# Antibody Fv mutants against an AtuA-like ferredoxin-fold domain-containing protein

The target is a bacterial AtuA-like ferredoxin-fold domain-containing protein: MEKIYLREIAHGRSGDKGNISNICVYARDERDYEFIKEFLTVEKVKQHFKDMVKGDITRYEVESLKGFNFVLKDALGGGATTSLRLDSLGKSMGSAMMRIEIDKEDYMNYRKGIKNEK

The starting Fv, numbered sequentially along each chain, is: VH: EVQLVESGGGLVQPGGSLRLSCAASGFRLVIDNMNWVRQAPGKGLEWVGEIRNLLTGGTTHYAESVKGRFTISRDDSKNSLYLQMNSLKTEDTAVYYCAREKEYDDVDDDDDEDDDPWGQGTTVTVSS VL: DIVMTQTPLSLSVTPGQPASISCKSSQSLLSQLGRSQLNWVLQKPGQSPQRLIYEASFRVSGVPDRFSGSGSGTDFTLKISRVEAEDVGVYYCMQEYNGLTFGQGTKLEIK

Backbone model:
């Protein structure tokens, strides 16, 4: 089954500040907002980060920006040193999230559906 | 590319009011934590206050020296940050800067570290 | 409230000699992702502040490699291996852990 990465249809931006981390995801094309909204659930994000994220993630939706903010407060588990955890993410949690895989056929079917609307 | 341009400074008498603006380009203010920082003549940098990104509640916090007199706000449609300054005192005389807190994009190795410049600031003079 | 304390507050350095500035925070600046949320900022005479170092030890692009930052938790150091005339100005440590707060500044002069 052919896959595409989330970064092909979205931008990621992330930061951390003390015990709060946030990951913002924005549709590159505003027509993809609803696809990403349905696809990119908290459960999908938790699964992608697996053992790194032990606590709750809250997703906020900002339709005016065609984007989402995932907030992780006190959510990152202990375990290995914090610097080792950061190395696993690459540059950032935003970069890591952009590697989430999407079923290409699902995305193509979505695009066909919105193209056929009147 | 991130740019910040402060404006709205000027001469005002004690007890007066003034509104500063910070125009942003290259990013969206509503999804970032923004700060106002000032520098009195011949003095160091001093934090004035912050506005948290909209998605974490958009709350504001202020240095004790300005609390109750200054209000931070933003206008999403103009991608601009504001500092409303009321009941101005001579000790509020300073150059005022807006600043973004560090965050990371998913863009290529063009380094996000270069995208957090300081503007030239805007000068507020409170004098009779 | 995170208090940042710099020492010394003034340095006078012969060109070509090293300089070292210490910064201490009233609490740990280590985020839950393991980032040291400490920056070094230089304000040259008549100019706006510019960031030199982020996350305690990473140089901003274009900053000469004679500048280096180190430290973790609460104790941080900025070093200049060979001071040049263009390095004059006031150096601030600045935390981003909670809000932004600054040390008092260290004025670097050439003697």
């Amino acid at each position: 089954m052919e896959k595409i990465y989330l970064r092909e249809i979205a931008h990621g931006r992330s930061g951390d500040k003390g015990n709060i981390s946030n990951i913002c995801v924005y549709a590159r094309d505003e027509r993809d907002y609803e696809f990403i909204k349905e696809f990119l659930t908290v459960e999908k994000v938790k699964q992608h980060f697996k053992d790194m994220v032990k606590g709750d993630i809250t997703r906020y939706e900002v339709e005016s920006l065609k984007g989402f903010n995932f907030v992780l407060k006190d959510a990152l588990g202990g375990g290995a040193t914090t610097s080792l955890r950061l190395d696993s993410l690459g540059k950032s949690m935003g970069s890591a999230m952009m590697r989430i895989e999407i079923d290409k056929e699902d995305y193509m079917n979505y695009r066909k559906g919105i193209k056929n609307e009147k | 590319e991130v740019q910040l341009v402060e404006s709205g400074g000027g001469l005002v008498q004690p007890g007066g009011s003034l509104r500063l603006s910070c125009a942003a380009s290259g990013f969206r203010l509503v999804i970032d934590n923004m700060n106002w920082v000032r520098q009195a003549p011949g003095k160091g940098l001093e934090w004035v206050g912050e506005i948290r990104n909209l998605l974490t509640g958009g709350t504001t916090h202020y240095a004790e020296s300005v609390k109750g007199r200054f209000t931070i706000s933003r206008d999403d449609s103009k991608n601009s940050l504001y500092l409303q300054m009321n009941s101005l005192k001579t000790e509020d005389t300073a150059v005022y800067y807006c600043a973004r807190e560090k965050e990371y994009d998913d863009v290529d190795d063009d380094d996000d570290e270069d995208d957090d410049p300081w503007g030239q600031g805007t000068t507020v003079t409170v004098s009779s | 409230d995170i208090v940042m304390t710099q020492t010394p507050l003034s340095l006078s350095v012969t060109p070509g000699q090293p300089a070292s500035i210490s910064c201490k925070s009233s609490q740990s600046l280590l985020s839950q992702l393991g980032r040291s949320q400490l920056n070094w900022v230089l304000q040259k005479p008549g100019q706006s502040p510019q960031r030199l170092i982020y996350e305690a030890s990473f140089r901003v692009s274009g900053v000469p490699d004679r500048f280096s930052g180190s430290g973790s938790g609460t104790d941080f150091t900025l070093k200049i291996s060979r001071v040049e005339a263009e390095d004059v100005g006031v150096y601030y440590c600045m935390q981003e852990y909670n809000g932004l707060t600054f040390g008092q500044g260290t004025k670097l002069e050439i003697k």

All structures and binding effects described here are computed, not measured.

## Light-chain Leu33→Ile

In this model, Leu33→Ile appears to leave the antibody no better or worse at binding. Both side chains at this CDR-L1 position rest against target Asp16, Leu76 and Met93, suggesting that moving a hydrocarbon branch changes little. The starting design remains the baseline.

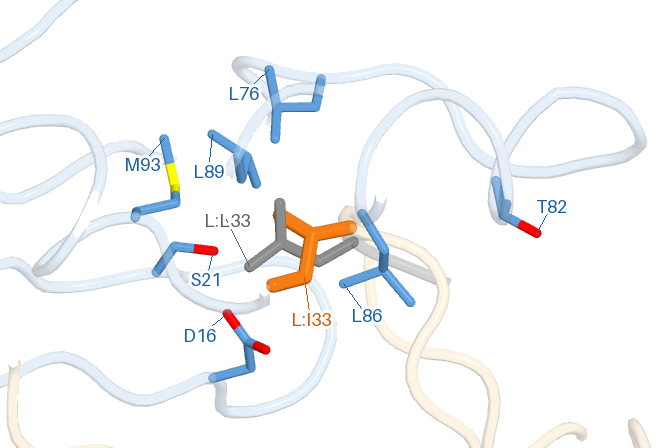
Light-chain Leu33→Ile, with the old side chain gray, the new one orange, and target residues including Asp16, Leu76 and Met93 blue. Here and below, any dashes link polar atoms that lie close in one sampled model; the text follows the consensus of the predictions, so the two can differ.

## Light-chain Leu33→Thr

With Leu33→Thr in place, the mutant is predicted to outperform the baseline by a wide margin. Threonine keeps leucine's three packing partners and adds a hydrogen bond to target Asp16. A hydroxyl plausibly suits that carboxylate better than hydrocarbon does, although contacts also change elsewhere, including a new salt bridge from heavy-chain Glu50 to target Lys17. This mutant becomes the baseline.

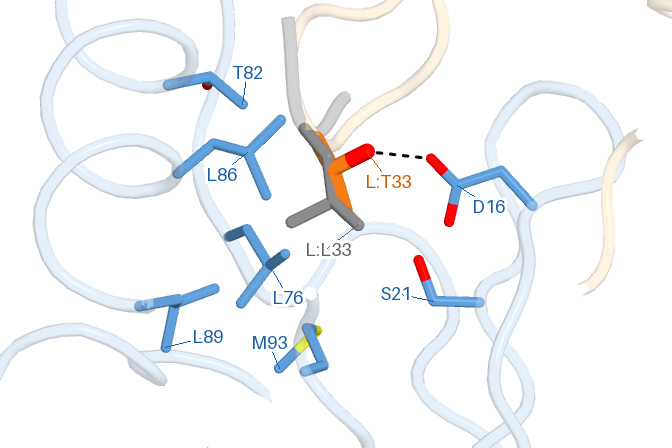
Light-chain Leu33→Thr beside target Asp16, Leu76 and Met93.

## Light-chain Thr33→Tyr

What Thr33→Tyr produces is weaker predicted binding. The ring lies against target Leu76, Ser92 and Met93 but gives up Asp16, and neighboring light-chain Gln32 loses several hydrogen bonds. Tyrosine probably holds its hydroxyl too far out to replace threonine's. Threonine stays.

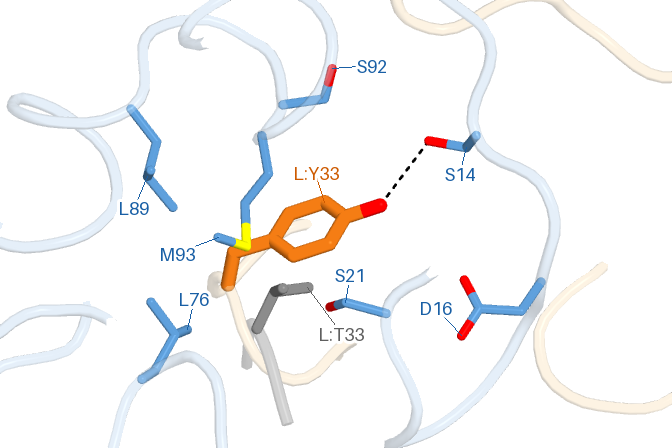
Light-chain Thr33→Tyr among target Asp16, Leu76, Ser92 and Met93.

## Heavy-chain Tyr104→Trp

As modelled, Tyr104→Trp makes the antibody better at binding. This CDR-H3 tyrosine only grazes target Arg13 and Ser14, whereas tryptophan covers both, together with Gly15, Asn22 and Cys24. The broader indole seems to span these strand residues more fully. The mutation is carried forward.

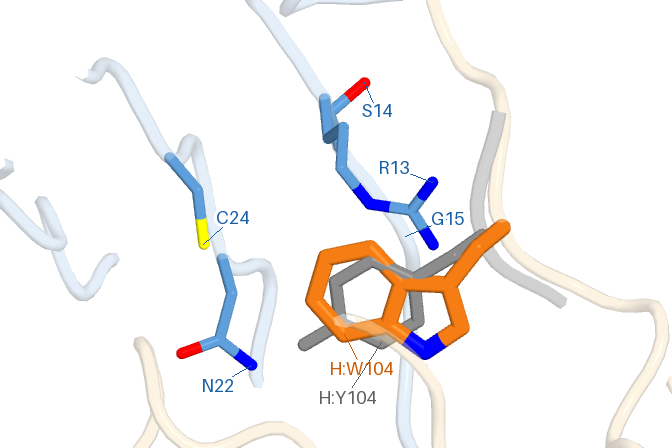
Heavy-chain Tyr104→Trp with target Arg13, Ser14, Gly15, Asn22 and Cys24.

## Light-chain Gln32→Pro

Carrying Gln32→Pro, the mutant roughly matches the baseline in predicted binding. The CDR-L1 glutamine hydrogen-bonds to target Ser21 and to the backbone of Gly18, Asn19, Leu72, Asp74 and Ala75, while proline simply sits against target Asp16 and Asn19. The contacts do not explain why losing this network costs so little. Glutamine is retained.

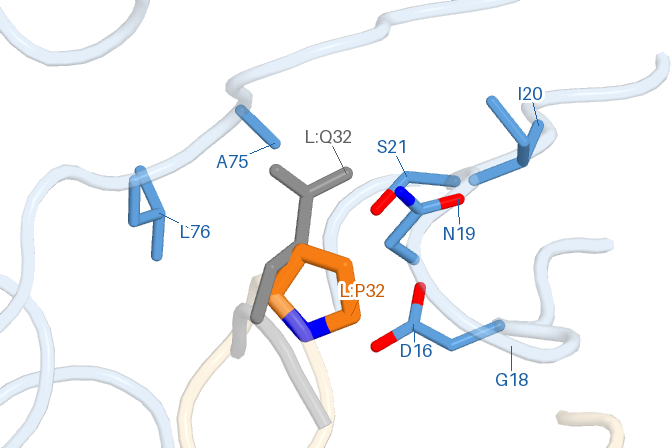
Light-chain Gln32→Pro near target Asp16, Gly18, Asn19 and Ser21.

## Heavy-chain Thr56→Asn

The computed result of Thr56→Asn is weaker binding. This CDR-H2 position exchanges packing against target Asn22 for a hydrogen bond to target Asn69. The new bond may not repay the loss of threonine's close fit, and the baseline stands.

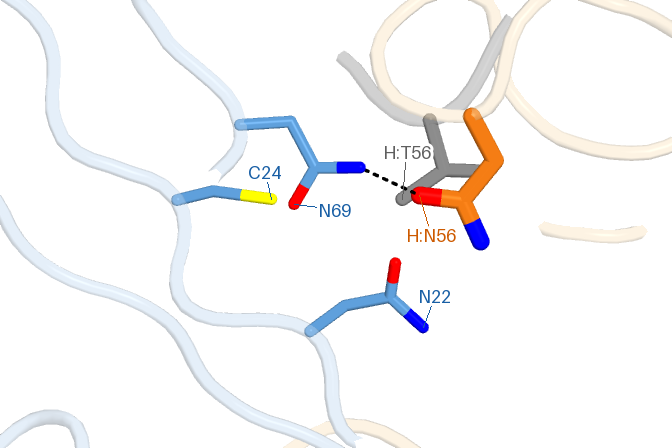
Heavy-chain Thr56→Asn beside target Asn22, Cys24 and Asn69.

## Heavy-chain Asp32→Glu

In the model, Asp32→Glu appears to improve binding. Either acid at this CDR-H1 position forms a salt bridge with target Arg13, so no new contact accounts for the gain. Glutamate's extra methylene may let the charges meet with less strain. The mutation joins the baseline.

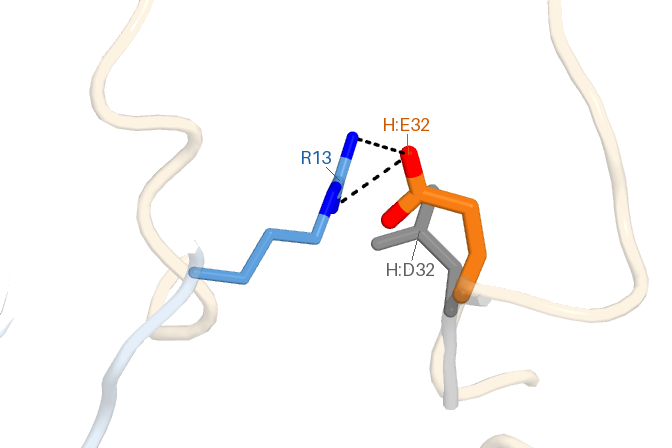
Heavy-chain Asp32→Glu with target Arg13.

## Light-chain Arg35→Tyr

With Arg35→Tyr, the mutant is expected to underperform the baseline. The CDR-L1 arginine hydrogen-bonds to the backbone of target Lys91. Tyrosine instead bonds to target Ser83 and Asp87 and packs against Ser83, Leu86 and Lys91. The antibody also shifts on the target, and heavy-chain Trp104 loses its packing against target Arg13 and Ser14, which may outweigh the local gains. Arginine stays.

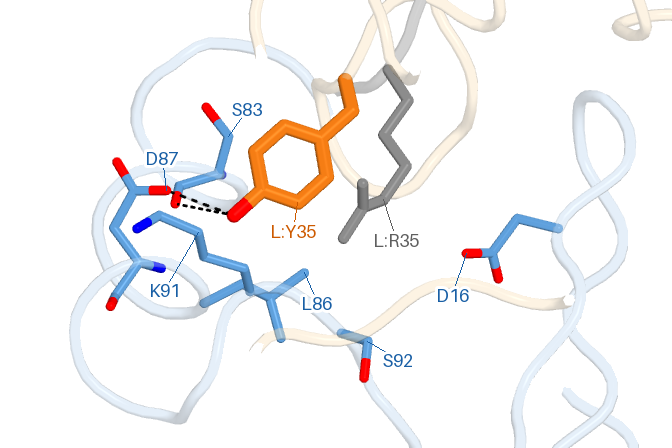
Light-chain Arg35→Tyr among target Ser83, Leu86, Asp87 and Lys91.

## Light-chain Gln32→Leu

What Gln32→Leu yields is much weaker predicted binding. Glutamine's hydrogen bonds give way to glancing contacts around target Ser21 and Leu76. Since proline also lacks those bonds and is tolerated, their loss alone is an insufficient explanation. Leucine's branched bulk may unsettle the wider interface, as heavy-chain Trp104 again loses packing against target Arg13 and Ser14. The mutation is dropped.

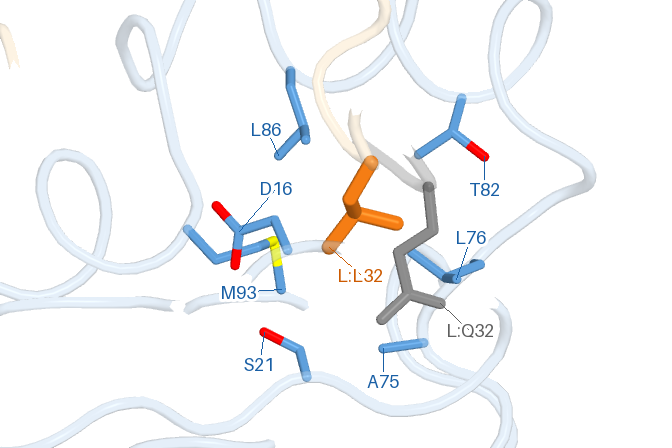
Light-chain Gln32→Leu near target Asp16, Ser21, Ala75 and Leu76, with the old binder superposed on the new pose.

## Heavy-chain Leu55→Ser

In this model, Leu55→Ser leaves the antibody worse at binding. The CDR-H2 leucine covers a hydrophobic patch formed by target Cys24, Tyr26 and Leu65. Serine packs only against Tyr26, and its hydrogen bonds to that residue and, through the backbone, to target Asn69 apparently fail to offset the lost nonpolar contact. Leucine is kept.

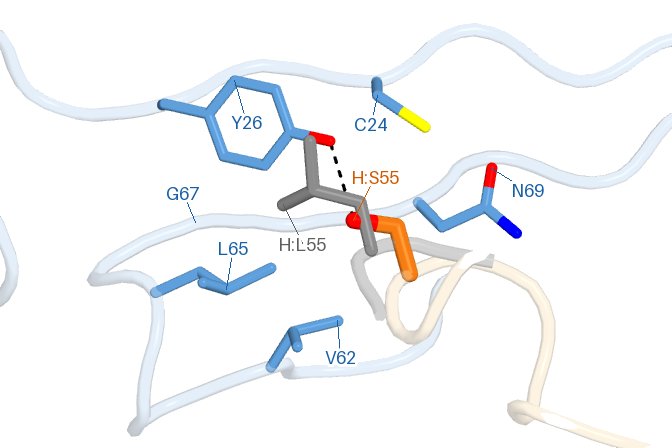
Heavy-chain Leu55→Ser with target Cys24, Tyr26, Leu65 and Asn69.

## Light-chain Tyr97→Phe

With Tyr97→Phe in place, the mutant is predicted to be about level with the baseline. Both CDR-L3 residues lie against target Gly18 and share a main-chain hydrogen bond with it, so the hydroxyl seems dispensable. The baseline keeps tyrosine.

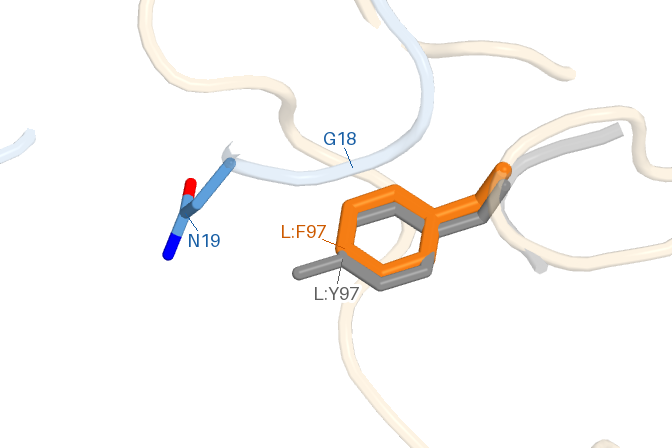
Light-chain Tyr97→Phe beside target Gly18 and Asn19.

## Light-chain Ser31→Thr

Ser31→Thr produces essentially unaltered binding in the computation. Either CDR-L1 residue touches target Asp16 and hydrogen-bonds to it. Preserving the hydroxyl may be enough, even though light-chain Gln32 and Thr33 lose some contacts. Serine remains.

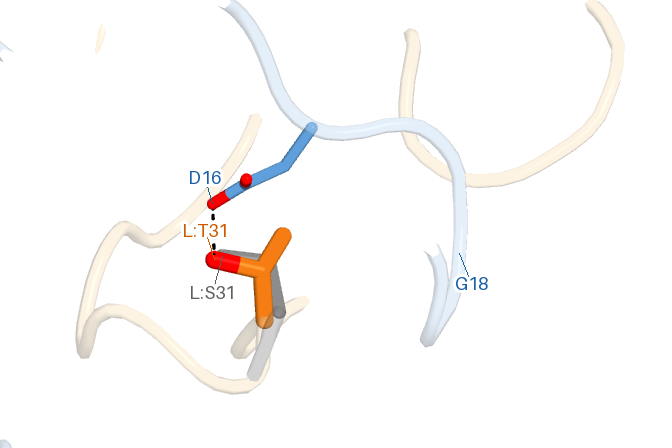
Light-chain Ser31→Thr beside target Asp16 and Gly18.

## Light-chain Thr33→Leu

As modelled, the reversion Thr33→Leu leaves the antibody far worse at binding. Leucine keeps the backbone hydrogen bond to target Asp16 and even adds packing against target Leu76, but it cannot make the side-chain bond. This supports the inference that a well-placed hydroxyl matters more here than nonpolar surface. Threonine is retained.

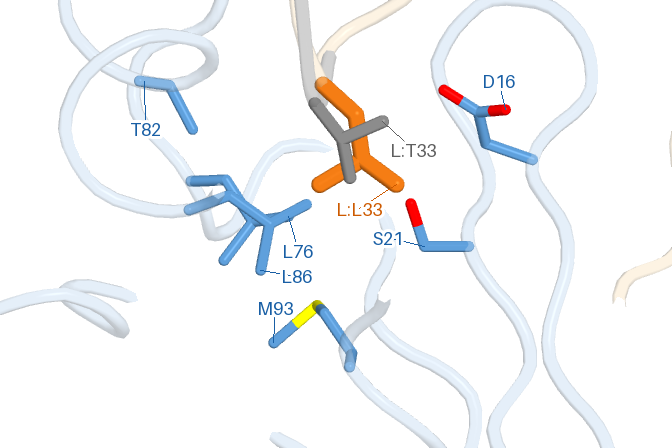
Light-chain Thr33→Leu among target Asp16, Leu76, Leu86 and Met93.

## Heavy-chain Asp110→Gln

Bearing Asp110→Gln, the mutant is expected to perform much like the baseline. The CDR-H3 aspartate only brushes target Lys91, and glutamine finds no lasting partner, suggesting that this charge contributes little. The baseline is unchanged.

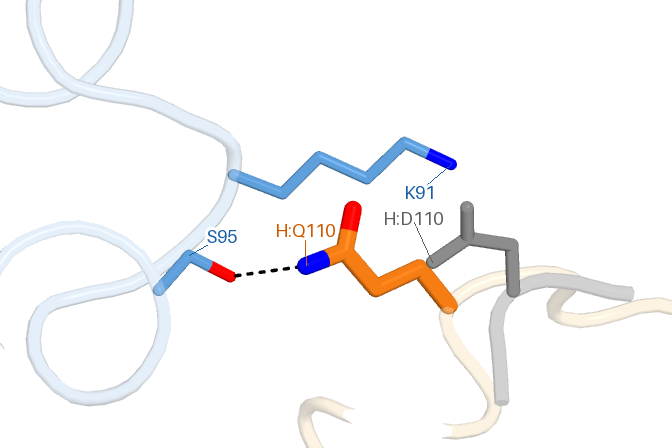
Heavy-chain Asp110→Gln with target Lys91 and Ser95.

## Heavy-chain Trp104→Tyr

What the reversion Trp104→Tyr produces is far weaker predicted binding. Tyrosine still lies along target Arg13, Ser14 and Gly15 but no longer packs against Asn22 or Cys24, and a few contacts elsewhere also lapse. Reaching that second strand is probably the indole's advantage. Tryptophan stays.

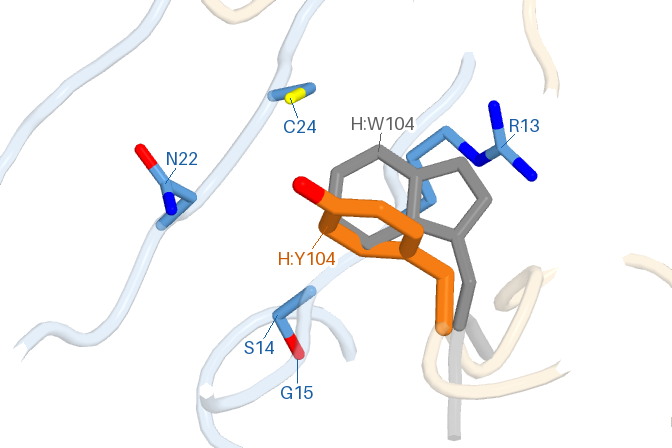
Heavy-chain Trp104→Tyr with target Arg13, Ser14, Gly15, Asn22 and Cys24.

## Heavy-chain Thr56→Ser

In the model, Thr56→Ser appears to weaken binding. Serine keeps the hydroxyl but only skims target Asn22 and Asn69. Like asparagine, it loses the packing against Asn22, which points to a role for threonine's methyl group. Threonine is kept.

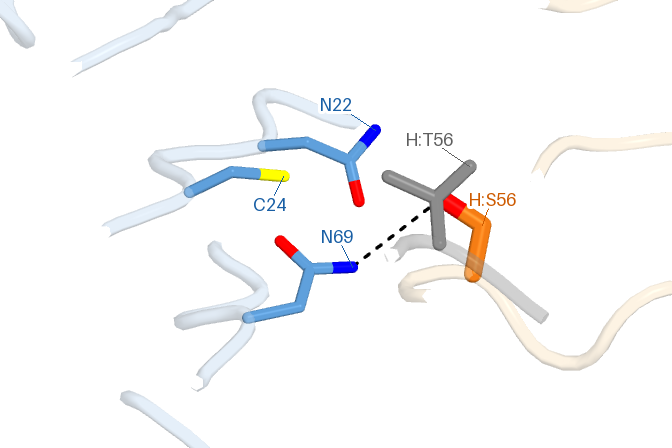
Heavy-chain Thr56→Ser beside target Asn22, Cys24 and Asn69.

## Heavy-chain Arg28→Lys

With Arg28→Lys in place, predicted binding roughly matches the baseline. This CDR-H1 arginine has only marginal contact with target Leu65, and lysine makes no persistent contact, consistent with a peripheral position. The mutation is not adopted.

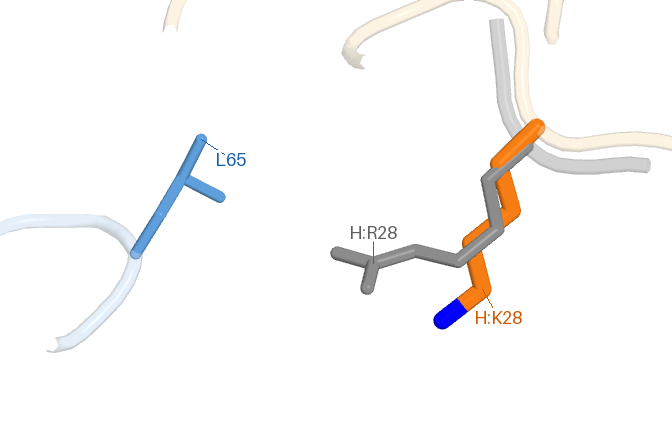
Heavy-chain Arg28→Lys with target Leu65.

## Light-chain Leu33→Thr with heavy-chain Tyr104→Trp and Asp32→Glu

The highest-ranked design carries these three mutations and is predicted to bind far better than the starting Fv, with a confidently modelled interface. Its sequence is: VH: EVQLVESGGGLVQPGGSLRLSCAASGFRLVIENMNWVRQAPGKGLEWVGEIRNLLTGGTTHYAESVKGRFTISRDDSKNSLYLQMNSLKTEDTAVYYCAREKEWDDVDDDDDEDDDPWGQGTTVTVSS VL: DIVMTQTPLSLSVTPGQPASISCKSSQSLLSQTGRSQLNWVLQKPGQSPQRLIYEASFRVSGVPDRFSGSGSGTDFTLKISRVEAEDVGVYYCMQEYNGLTFGQGTKLEIK

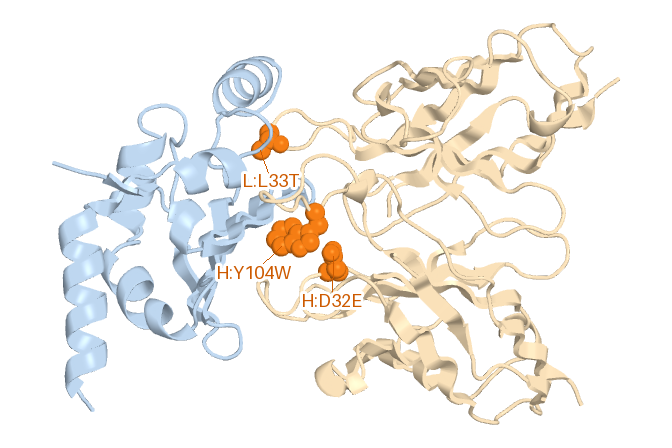
The whole final complex, with the target pale blue, the binder pale orange and side chains that differ from the start as orange spheres.

## What the target asks of a binder

The predictions favor a small hydroxyl-bearing side chain at light-chain position 33, where threonine bonds to target Asp16, and a broad aromatic at heavy-chain position 104, where tryptophan reaches from target Arg13 across to Asn22 and Cys24. Elsewhere in the heavy chain, they prefer glutamate to aspartate at position 32 opposite target Arg13, leucine at 55 on the hydrophobic patch, and threonine at 56 against target Asn22. In the light chain, they support arginine at 35 and either glutamine or proline at 32.

The predictions disfavor leucine, isoleucine or tyrosine at light-chain 33, leucine at light-chain 32 and tyrosine at light-chain 35. They also discourage giving up packing at heavy-chain 55, 56 or 104, even where a hydrogen bond is gained. The mutations tried at light-chain 31 and 97 and heavy-chain 28 and 110 make little computed difference, so those positions appear to offer some freedom.